# A helical minibinder on the sheet of an archaeal phosphopantetheinyl transferase

The surface covered by this 64-residue binder was mostly an open face of beta sheet, with isoleucines and valines in the middle and polar residues around the rim. It belonged to an archaeal 4'-phosphopantetheinyl transferase domain-containing protein. All structures and effects on binding described here came from computational prediction, with nothing measured.

Target sequence: MTIKNRGVIGVGIDIEDISRFRKMSFNKNKEFYRKIFTDNEINYCTKKINLAQHFTARFCAKEAFIKAFPKTSKNKLPNYKDIEILTINGKPLVKYHNKMYNLSISHDKDKAVAVVIIT

Starting binder: MEKELKELKKELKKSENPVEALVKIAVKIAKEYAKKNKDVHSPEMQAFQKEMAKIVIKYLKENQ

Predicted starting complex, target first:
């Protein structure tokens, strides 16, 4: 994928508290999690010791993508489950409708931050 | 913010992948801001997120 000859369509930034997903554990809130995360994301995150951090990072990335997504007259915002956060060679990316988008995620003990740029 | 924006502009001019570099730098700036501000839902935090996105778009358009 090349970004040459095209301007930036959108930029989204999101910041989320990790405590949100720490308090709403996956095992007691499976239906909520399945509304937001893909099966692949759930399988990946639930194998981690700090699973709340991994879920928060992905939620944060999805929110940043939605904020970056171009708004039409109909306001067709992406559905959470259609957005998938992947890691390829250690690099996180957003996958949406067979396209990959630039993503960066960072966190400390309390918060996650994500930035998405759509070109 | 001014110091970080000046560094951002220099990094964009040097990078073979300016969008990728910008994403990483923007995350770094946002993370440092979030450390100083406790309430994610505050009007100040929400305004920061919107303003930062506008600045990033502006720099990308100016450096194409």
């Amino acid at each position: 994928m090349t970004i040459k000859n095209r301007g930036v369509i959108g930029v989204g930034i999101d910041i989320e508290d990790i405590s949100r997903f720490r308090k709403m554990s996956f095992n007691k809130n499976k239906e909520f999690y399945r509304k937001i995360f893909t099966d692949n994301e759930i399988n990946y995150c639930t194998k981690k010791i700090n699973l709340a951090q991994h879920f928060t990072a992905r939620f944060c990335a999805k929110e940043a993508f939605i904020k970056a997504f171009p708004k039409t007259s109909k306001n067709k915002l992406p559905n959470y489950k259609d957005i998938e956060i992947l890691t390829i060679n250690g690099k996180p990316l957003v996958k949406y409708h067979n396209k990959m988008y630039n993503l960066s995620i960072s966190h400390d003990k309390d918060k996650a931050v994500a930035v998405v740029i759509i070109t | 913010m001014e110091k970080e924006l000046k560094e951002l502009k220099k990094e964009l001019k040097k990078s073979e992948n300016p969008v990728e570099a910008l994403v990483k730098i923007a995350v770094k700036i946002a993370k440092e801001y979030a450390k100083k501000n406790k309430d994610v839902h505050s009007p100040e935090m929400q305004a920061f997120q919107k303003e930062m996105a506008k600045i990033v778009i502006k720099y990308l358009k100016e450096n194409q």

The binder's second helix crossed the strands bearing target Ser104 and Val115, its third lay along target Val11, Ile13 and Ile15, and the connecting loop approached target Lys111. Each design was built on the baseline, meaning the best binder so far, and compared with it. All changes were in the binder.

## Around target Ile13 and Ile15

Alanine 34 to phenylalanine with glutamine 49 to valine: a probable large impairment. Both original residues had touched target Ile15, and Gln49 had hydrogen-bonded to target Lys67. The variant could not be placed reliably. A crowded ring or the loss of a polar group could have been responsible.

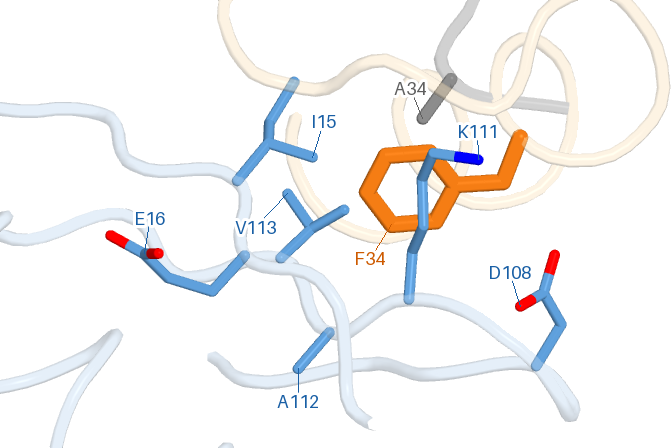
Alanine 34 to phenylalanine, overlaid on the earlier pose near target Ile15, Lys111 and Val113, with the old side chain gray, the new one orange and target residues blue. Here and below, any dashes link polar atoms that lie close in one sampled model; some don't hold up in repeat predictions, and the text doesn't count them.

Alanine 30 to isoleucine with methionine 45 to phenylalanine was predicted to reduce affinity sharply from the baseline. Ala30 had grazed target Ile13, Ile15 and Val113, while Met45 had rested on Ile15. No dependable binding mode emerged, perhaps because the added bulk kept the helices from seating.

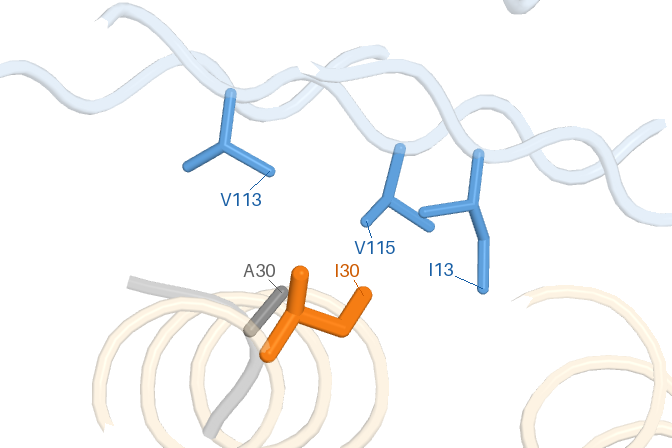
Alanine 30 to isoleucine, with target Ile13, Val113 and Val115.

Carrying methionine 45 to leucine and methionine 52 to leucine, the binder formed a modelled interaction that roughly matched the baseline's. The leucines kept the respective contacts with target Ile15 and Ile13, as suited similarly sized hydrophobic replacements. Binder Phe48 lost Ile15, and binder Lys38 lost its backbone hydrogen bond to target Lys111. The methionines stayed.

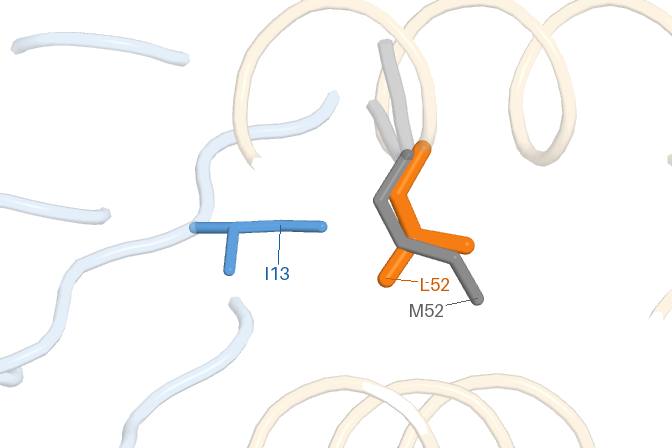
Methionine 52 to leucine, beside target Ile13.

Between the baseline and a design with lysine 31 to arginine and glutamine 49 to phenylalanine, the better predicted binder was the baseline, by far. Lys31 had hydrogen-bonded to target Ser106 and the His107 backbone, and a phenyl ring could not reproduce Gln49's bond to target Lys67. The variant's placement was too uncertain to show which change mattered.

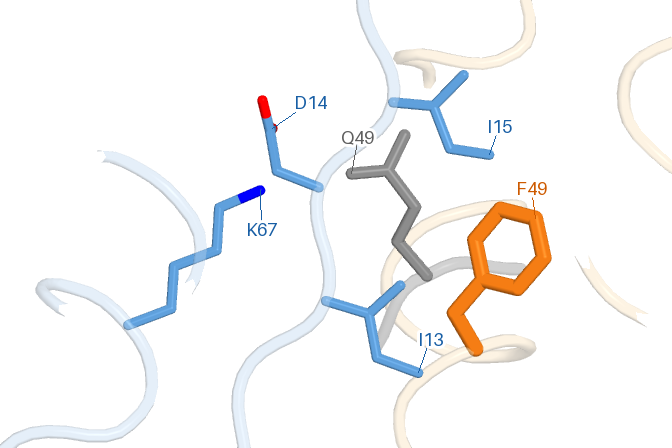
Glutamine 49 to phenylalanine, among target Ile13, Asp14, Ile15 and Lys67.

## The sheet face and its rim

Valine 27 to alanine with alanine 53 to valine: a probable improvement. Ala27 kept target Ser104 and Val115 but gave up Ser106, and Val53 put more hydrocarbon against target Val11 and Ile13. Binder Lys31 traded its hydrogen bonds for simple contact. Trimming one helix while filling out the other may have seated the pair better. Both changes entered the baseline.

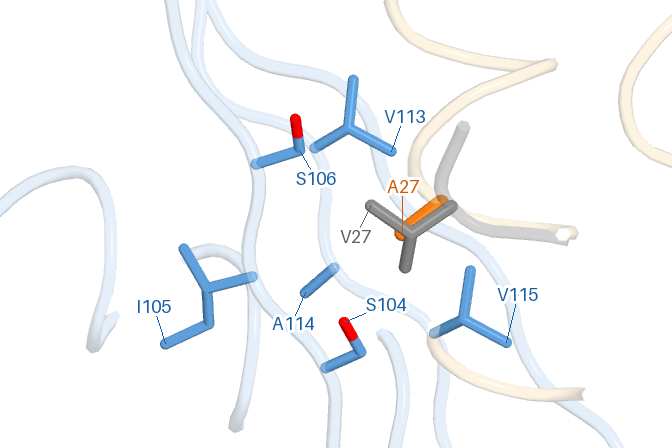
Valine 27 to alanine, over target Ser104, Ser106 and Val115.

Glutamate 20 to arginine with lysine 35 to phenylalanine was predicted to lower affinity greatly. Glu20's salt bridge with target Lys91 gave way to two neighboring positive charges. Phe35 reached target His107, Asp108, Lys111 and Ala112, where lysine had only brushed Asp108. Repulsion plausibly outweighed anything a ring offered on that polar edge.

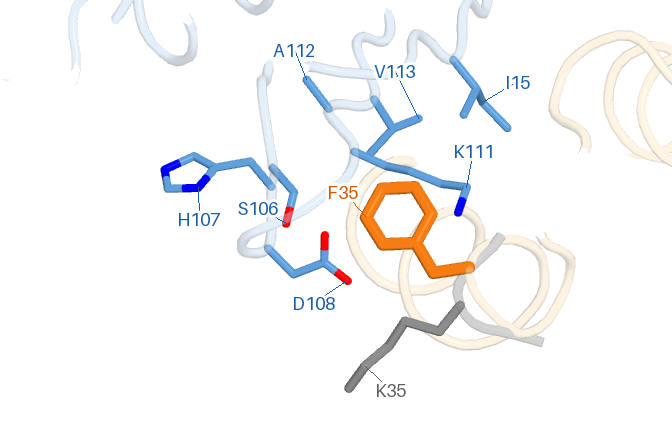
Lysine 35 to phenylalanine, near target His107, Asp108, Lys111 and Ala112.

With valine 19 to arginine and histidine 41 to aspartate, the modelled interaction was much weaker than the baseline's. Val19 had leaned on target Asn102 and Ile117, and His41 had skimmed target Ile15 and Glu16. Neither replacement held a consistent contact. Arginine probably suited the spot beside Ile117 poorly, and aspartate may have disfavored the acidic Glu16.

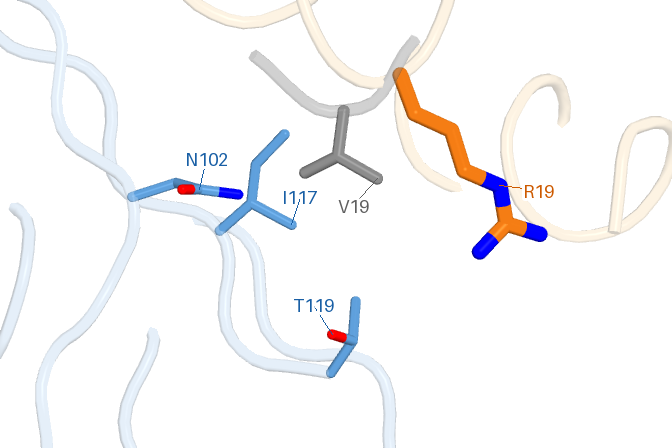
Valine 19 to arginine, with target Asn102, Ile117 and Thr119.

## The connecting loop and the second helix

Of the baseline and a design with alanine 34 to isoleucine and lysine 38 to arginine, the baseline was expected to bind better. Ile34 kept target Ile15 and added Lys111. Arg38 formed salt bridges with target Asp108 and Asp110 and a backbone hydrogen bond to Lys111, which lysine had only grazed, but also brought its charge near that residue. Repulsion or crowding at position 34 may have outweighed the gains.

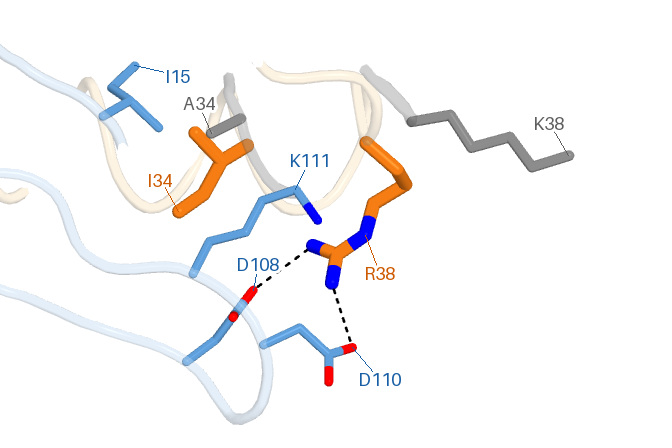
Lysine 38 to arginine and alanine 34 to isoleucine, with target Ile15, Asp108, Asp110 and Lys111.

Alanine 26 to glycine with valine 40 to alanine: a probable impairment. Gly26 lost alanine's contact with target Val115. Ala40 stayed against target Ile15 and Lys111, reached Glu16 and made a backbone hydrogen bond to Asp17. However, the binder shifted and Glu20's salt bridge broke. Smaller side chains may have loosened the fit, and glycine also tends to destabilize helices.

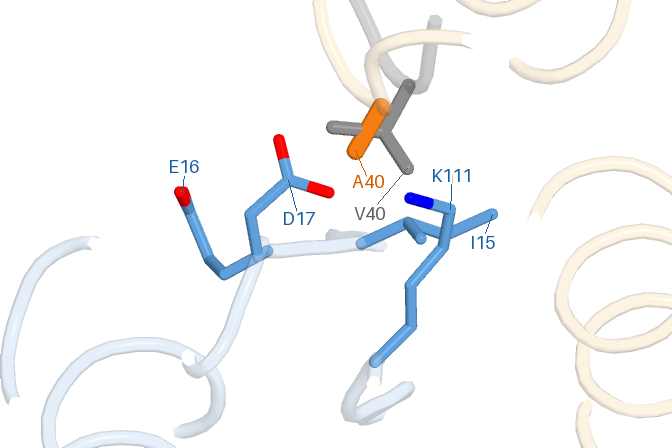
Valine 40 to alanine, beside target Ile15, Glu16, Asp17 and Lys111.

Valine 23 to glutamine with methionine 45 to phenylalanine was predicted to reduce affinity relative to the baseline. Gln23 kept valine's neighbors, target Asn102, Leu103, Ser104 and Ile117, and hydrogen-bonded to Ser104 and the Ile117 backbone. Those bonds may not have repaid the cost of burying an amide. Phe45 still touched target Ile15, hinting that isoleucine 30 had been the bigger obstacle in its earlier pairing.

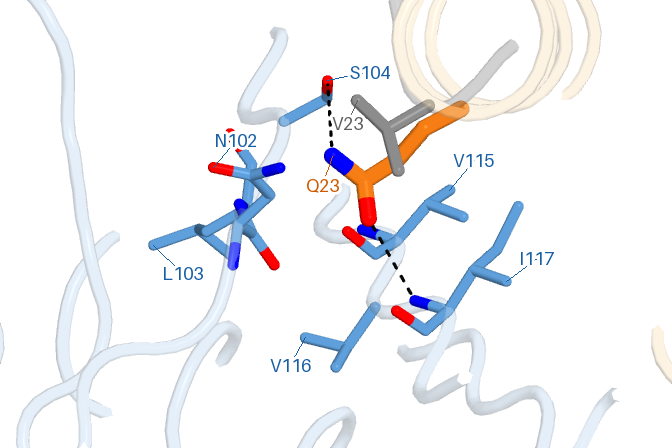
Valine 23 to glutamine, among target Asn102, Leu103, Ser104, Val115 and Ile117.

Carrying lysine 24 to threonine and alanine 26 to phenylalanine, the binder made a weaker predicted interaction than the baseline. Position 24 only skimmed target Ser104 either way. Despite its size, Phe26 had less contact with target Val115 than alanine did, suggesting that the ring found no pocket. Binder Val23 also slipped off target Asn102 and Leu103.

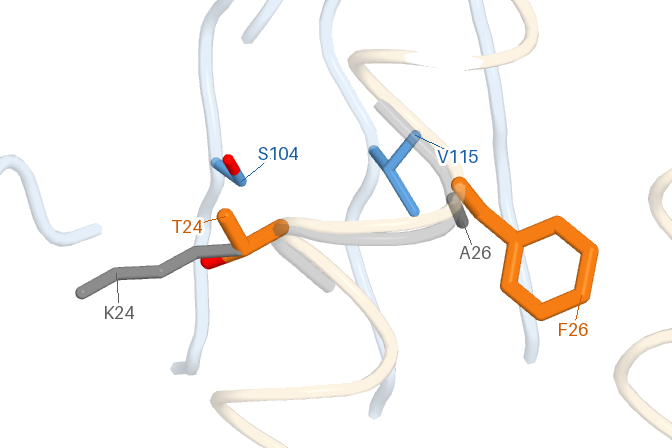
Alanine 26 to phenylalanine and lysine 24 to threonine, with target Ser104 and Val115.

## Both helices along the strands

Between the baseline and a design with glutamine 49 to isoleucine and leucine 60 to isoleucine, the prediction strongly favored the baseline. There, Gln49 had touched target Ile15, and Leu60 target Ile9 and Ile117. The variant had no trustworthy pose. Every hydrophobic replacement of Gln49 had now ended this way, suggesting a preference for polarity near target Lys67, although each came with a second change.

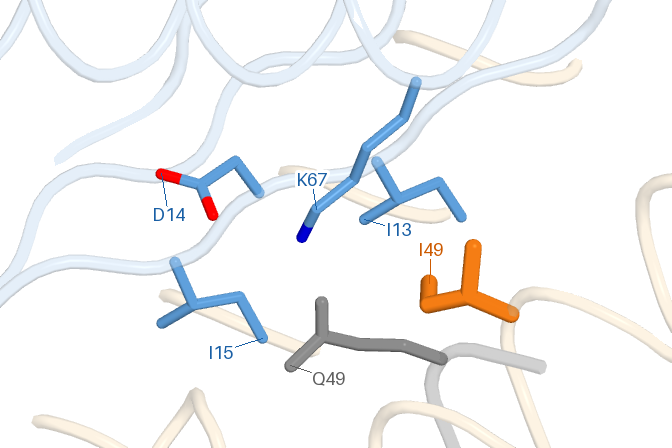
Glutamine 49 to isoleucine, overlaid on the earlier pose near target Ile13, Asp14, Ile15 and Lys67.

Valine 19 to lysine with valine 56 to histidine: a probable large impairment. Lys19 left target Asn102 and Ile117 to hydrogen-bond with Thr119. His56 abandoned target Val11 and Ile117 and only brushed Thr119. Both changes withdrew hydrophobic cover from the sheet, which likely cost more than the new bond returned.

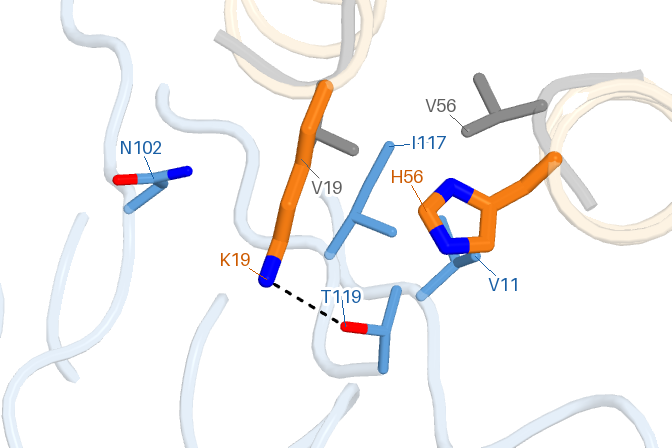
Valine 19 to lysine and valine 56 to histidine, with target Val11, Asn102, Ile117 and Thr119.

Valine 23 to alanine with valine 40 to phenylalanine was predicted to cut affinity severely. Val23 had spanned target Asn102 to Ser104 plus Ile117, and Val40 had nestled among target Ile15, Asp17 and Lys111. The variant could not be docked with any certainty. A cavity at the first site or crowding at the second were both plausible.

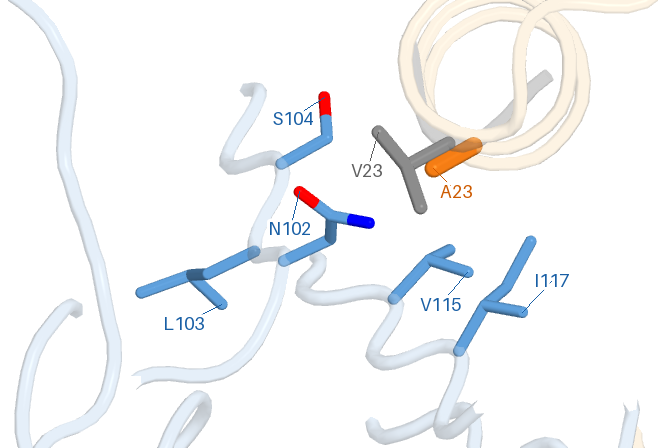
Valine 23 to alanine, over target Asn102, Leu103, Ser104 and Ile117.

With valine 19 to asparagine and lysine 31 to methionine, the modelled interaction was stronger than the baseline's. Met31 kept target Ser106 and His107 and extended to Lys111, Ala112 and Val113, while Asn19 touched target Asn102 and Ile117 more lightly than valine had. A flexible, uncharged chain settling onto the sheet seemed the likelier source of the gain, though neither change was tested alone. Both were carried forward.

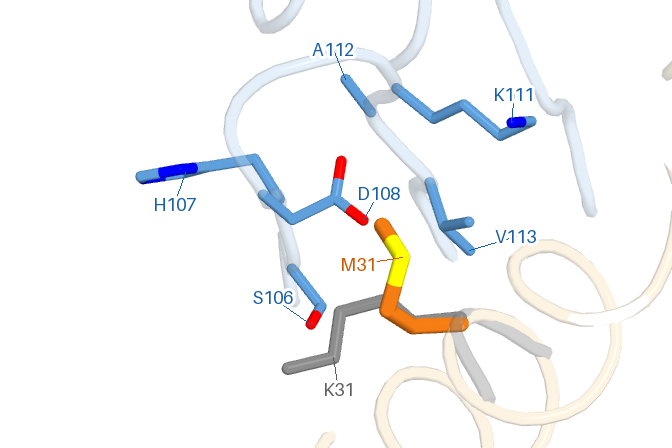
Lysine 31 to methionine, among target Ser106, His107, Lys111, Ala112 and Val113.

Of the baseline and a design with methionine 1 to proline and valine 56 to leucine, the new design was the better predicted binder by a wide margin. Position 1 had no lasting target contact in either form. Leu56 kept target Val11 but lost Ile117, while binder Asn19 settled against target Asn102 and hydrogen-bonded to Thr119, and binder Val23 reached target Val116. Leucine, which suits helices better than valine, may have adjusted the seating, but the contacts did not fully explain so large a gain. Both changes joined the baseline.

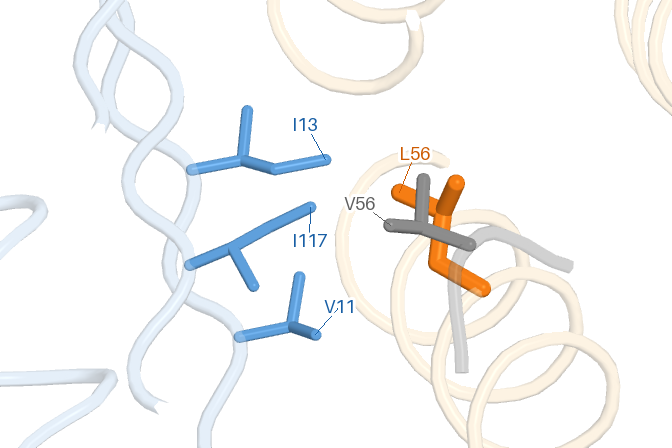
Valine 56 to leucine, with target Val11, Ile13 and Ile117.

Alanine 27 to leucine with valine 40 to tyrosine: a probable large impairment. Leu27 spread from target Ser104 to Ile105, Ser106, Val113 and Val115, while Tyr40 lost target Glu16. Binder Asn19, Val23 and Met31 each lost contact with a neighbor on the target. Bulk may have propped the helix up, consistent with the earlier gain when position 27 shrank.

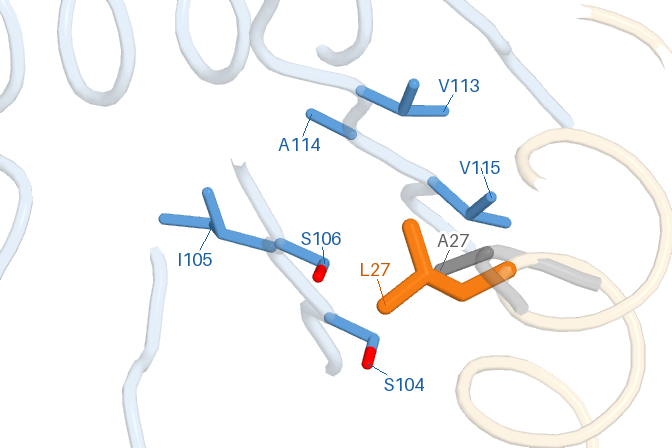
Alanine 27 to leucine, over target Ser104, Ile105, Ser106, Val113 and Val115.

## What the target surface favored

The best design overall carried methionine 1 to proline, valine 19 to asparagine, valine 27 to alanine, lysine 31 to methionine, alanine 53 to valine and valine 56 to leucine. It was predicted to bind far better than the start, with a confidently modelled interface.

Final binder: PEKELKELKKELKKSENPNEALVKIAAKIAMEYAKKNKDVHSPEMQAFQKEMVKILIKYLKENQ

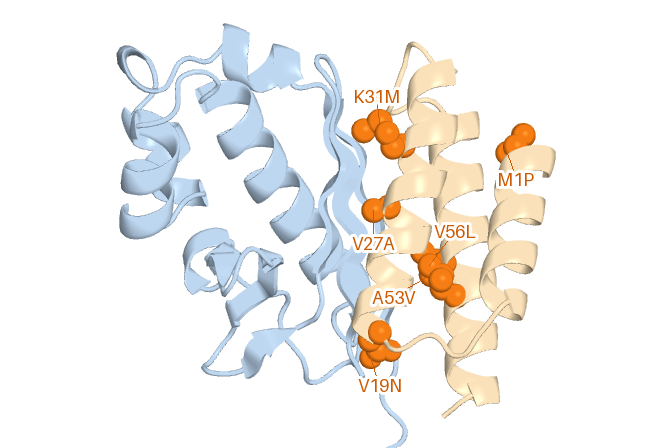
The whole final complex, with the target pale blue, the binder pale orange and side chains that differ from the start as orange spheres.

The predictions favored close, modestly sized packing, though paired changes left each position's preference an inference. On the binder's second helix, that meant Val23 near target Ile117, alanines at 26, 27, 30 and 34, and flexible Met31 reaching target Val113. The third helix favored aliphatic Val53, Leu56 and Leu60 along target Ile9, Val11 and Ile13, with methionine or leucine at 45 and 52. In the loop, Val40 fared better than smaller or aromatic residues.

Polar groups were favored at the rim: binder Asn19 by target Thr119, binder Glu20 opposite target Lys91, and binder Gln49 near target Lys67. The predictions argued against new aromatic rings, positive charges at 19 or 20, and polar residues at 23 or 56. Extra contacts or hydrogen bonds repeatedly failed to make up for a poorer overall fit.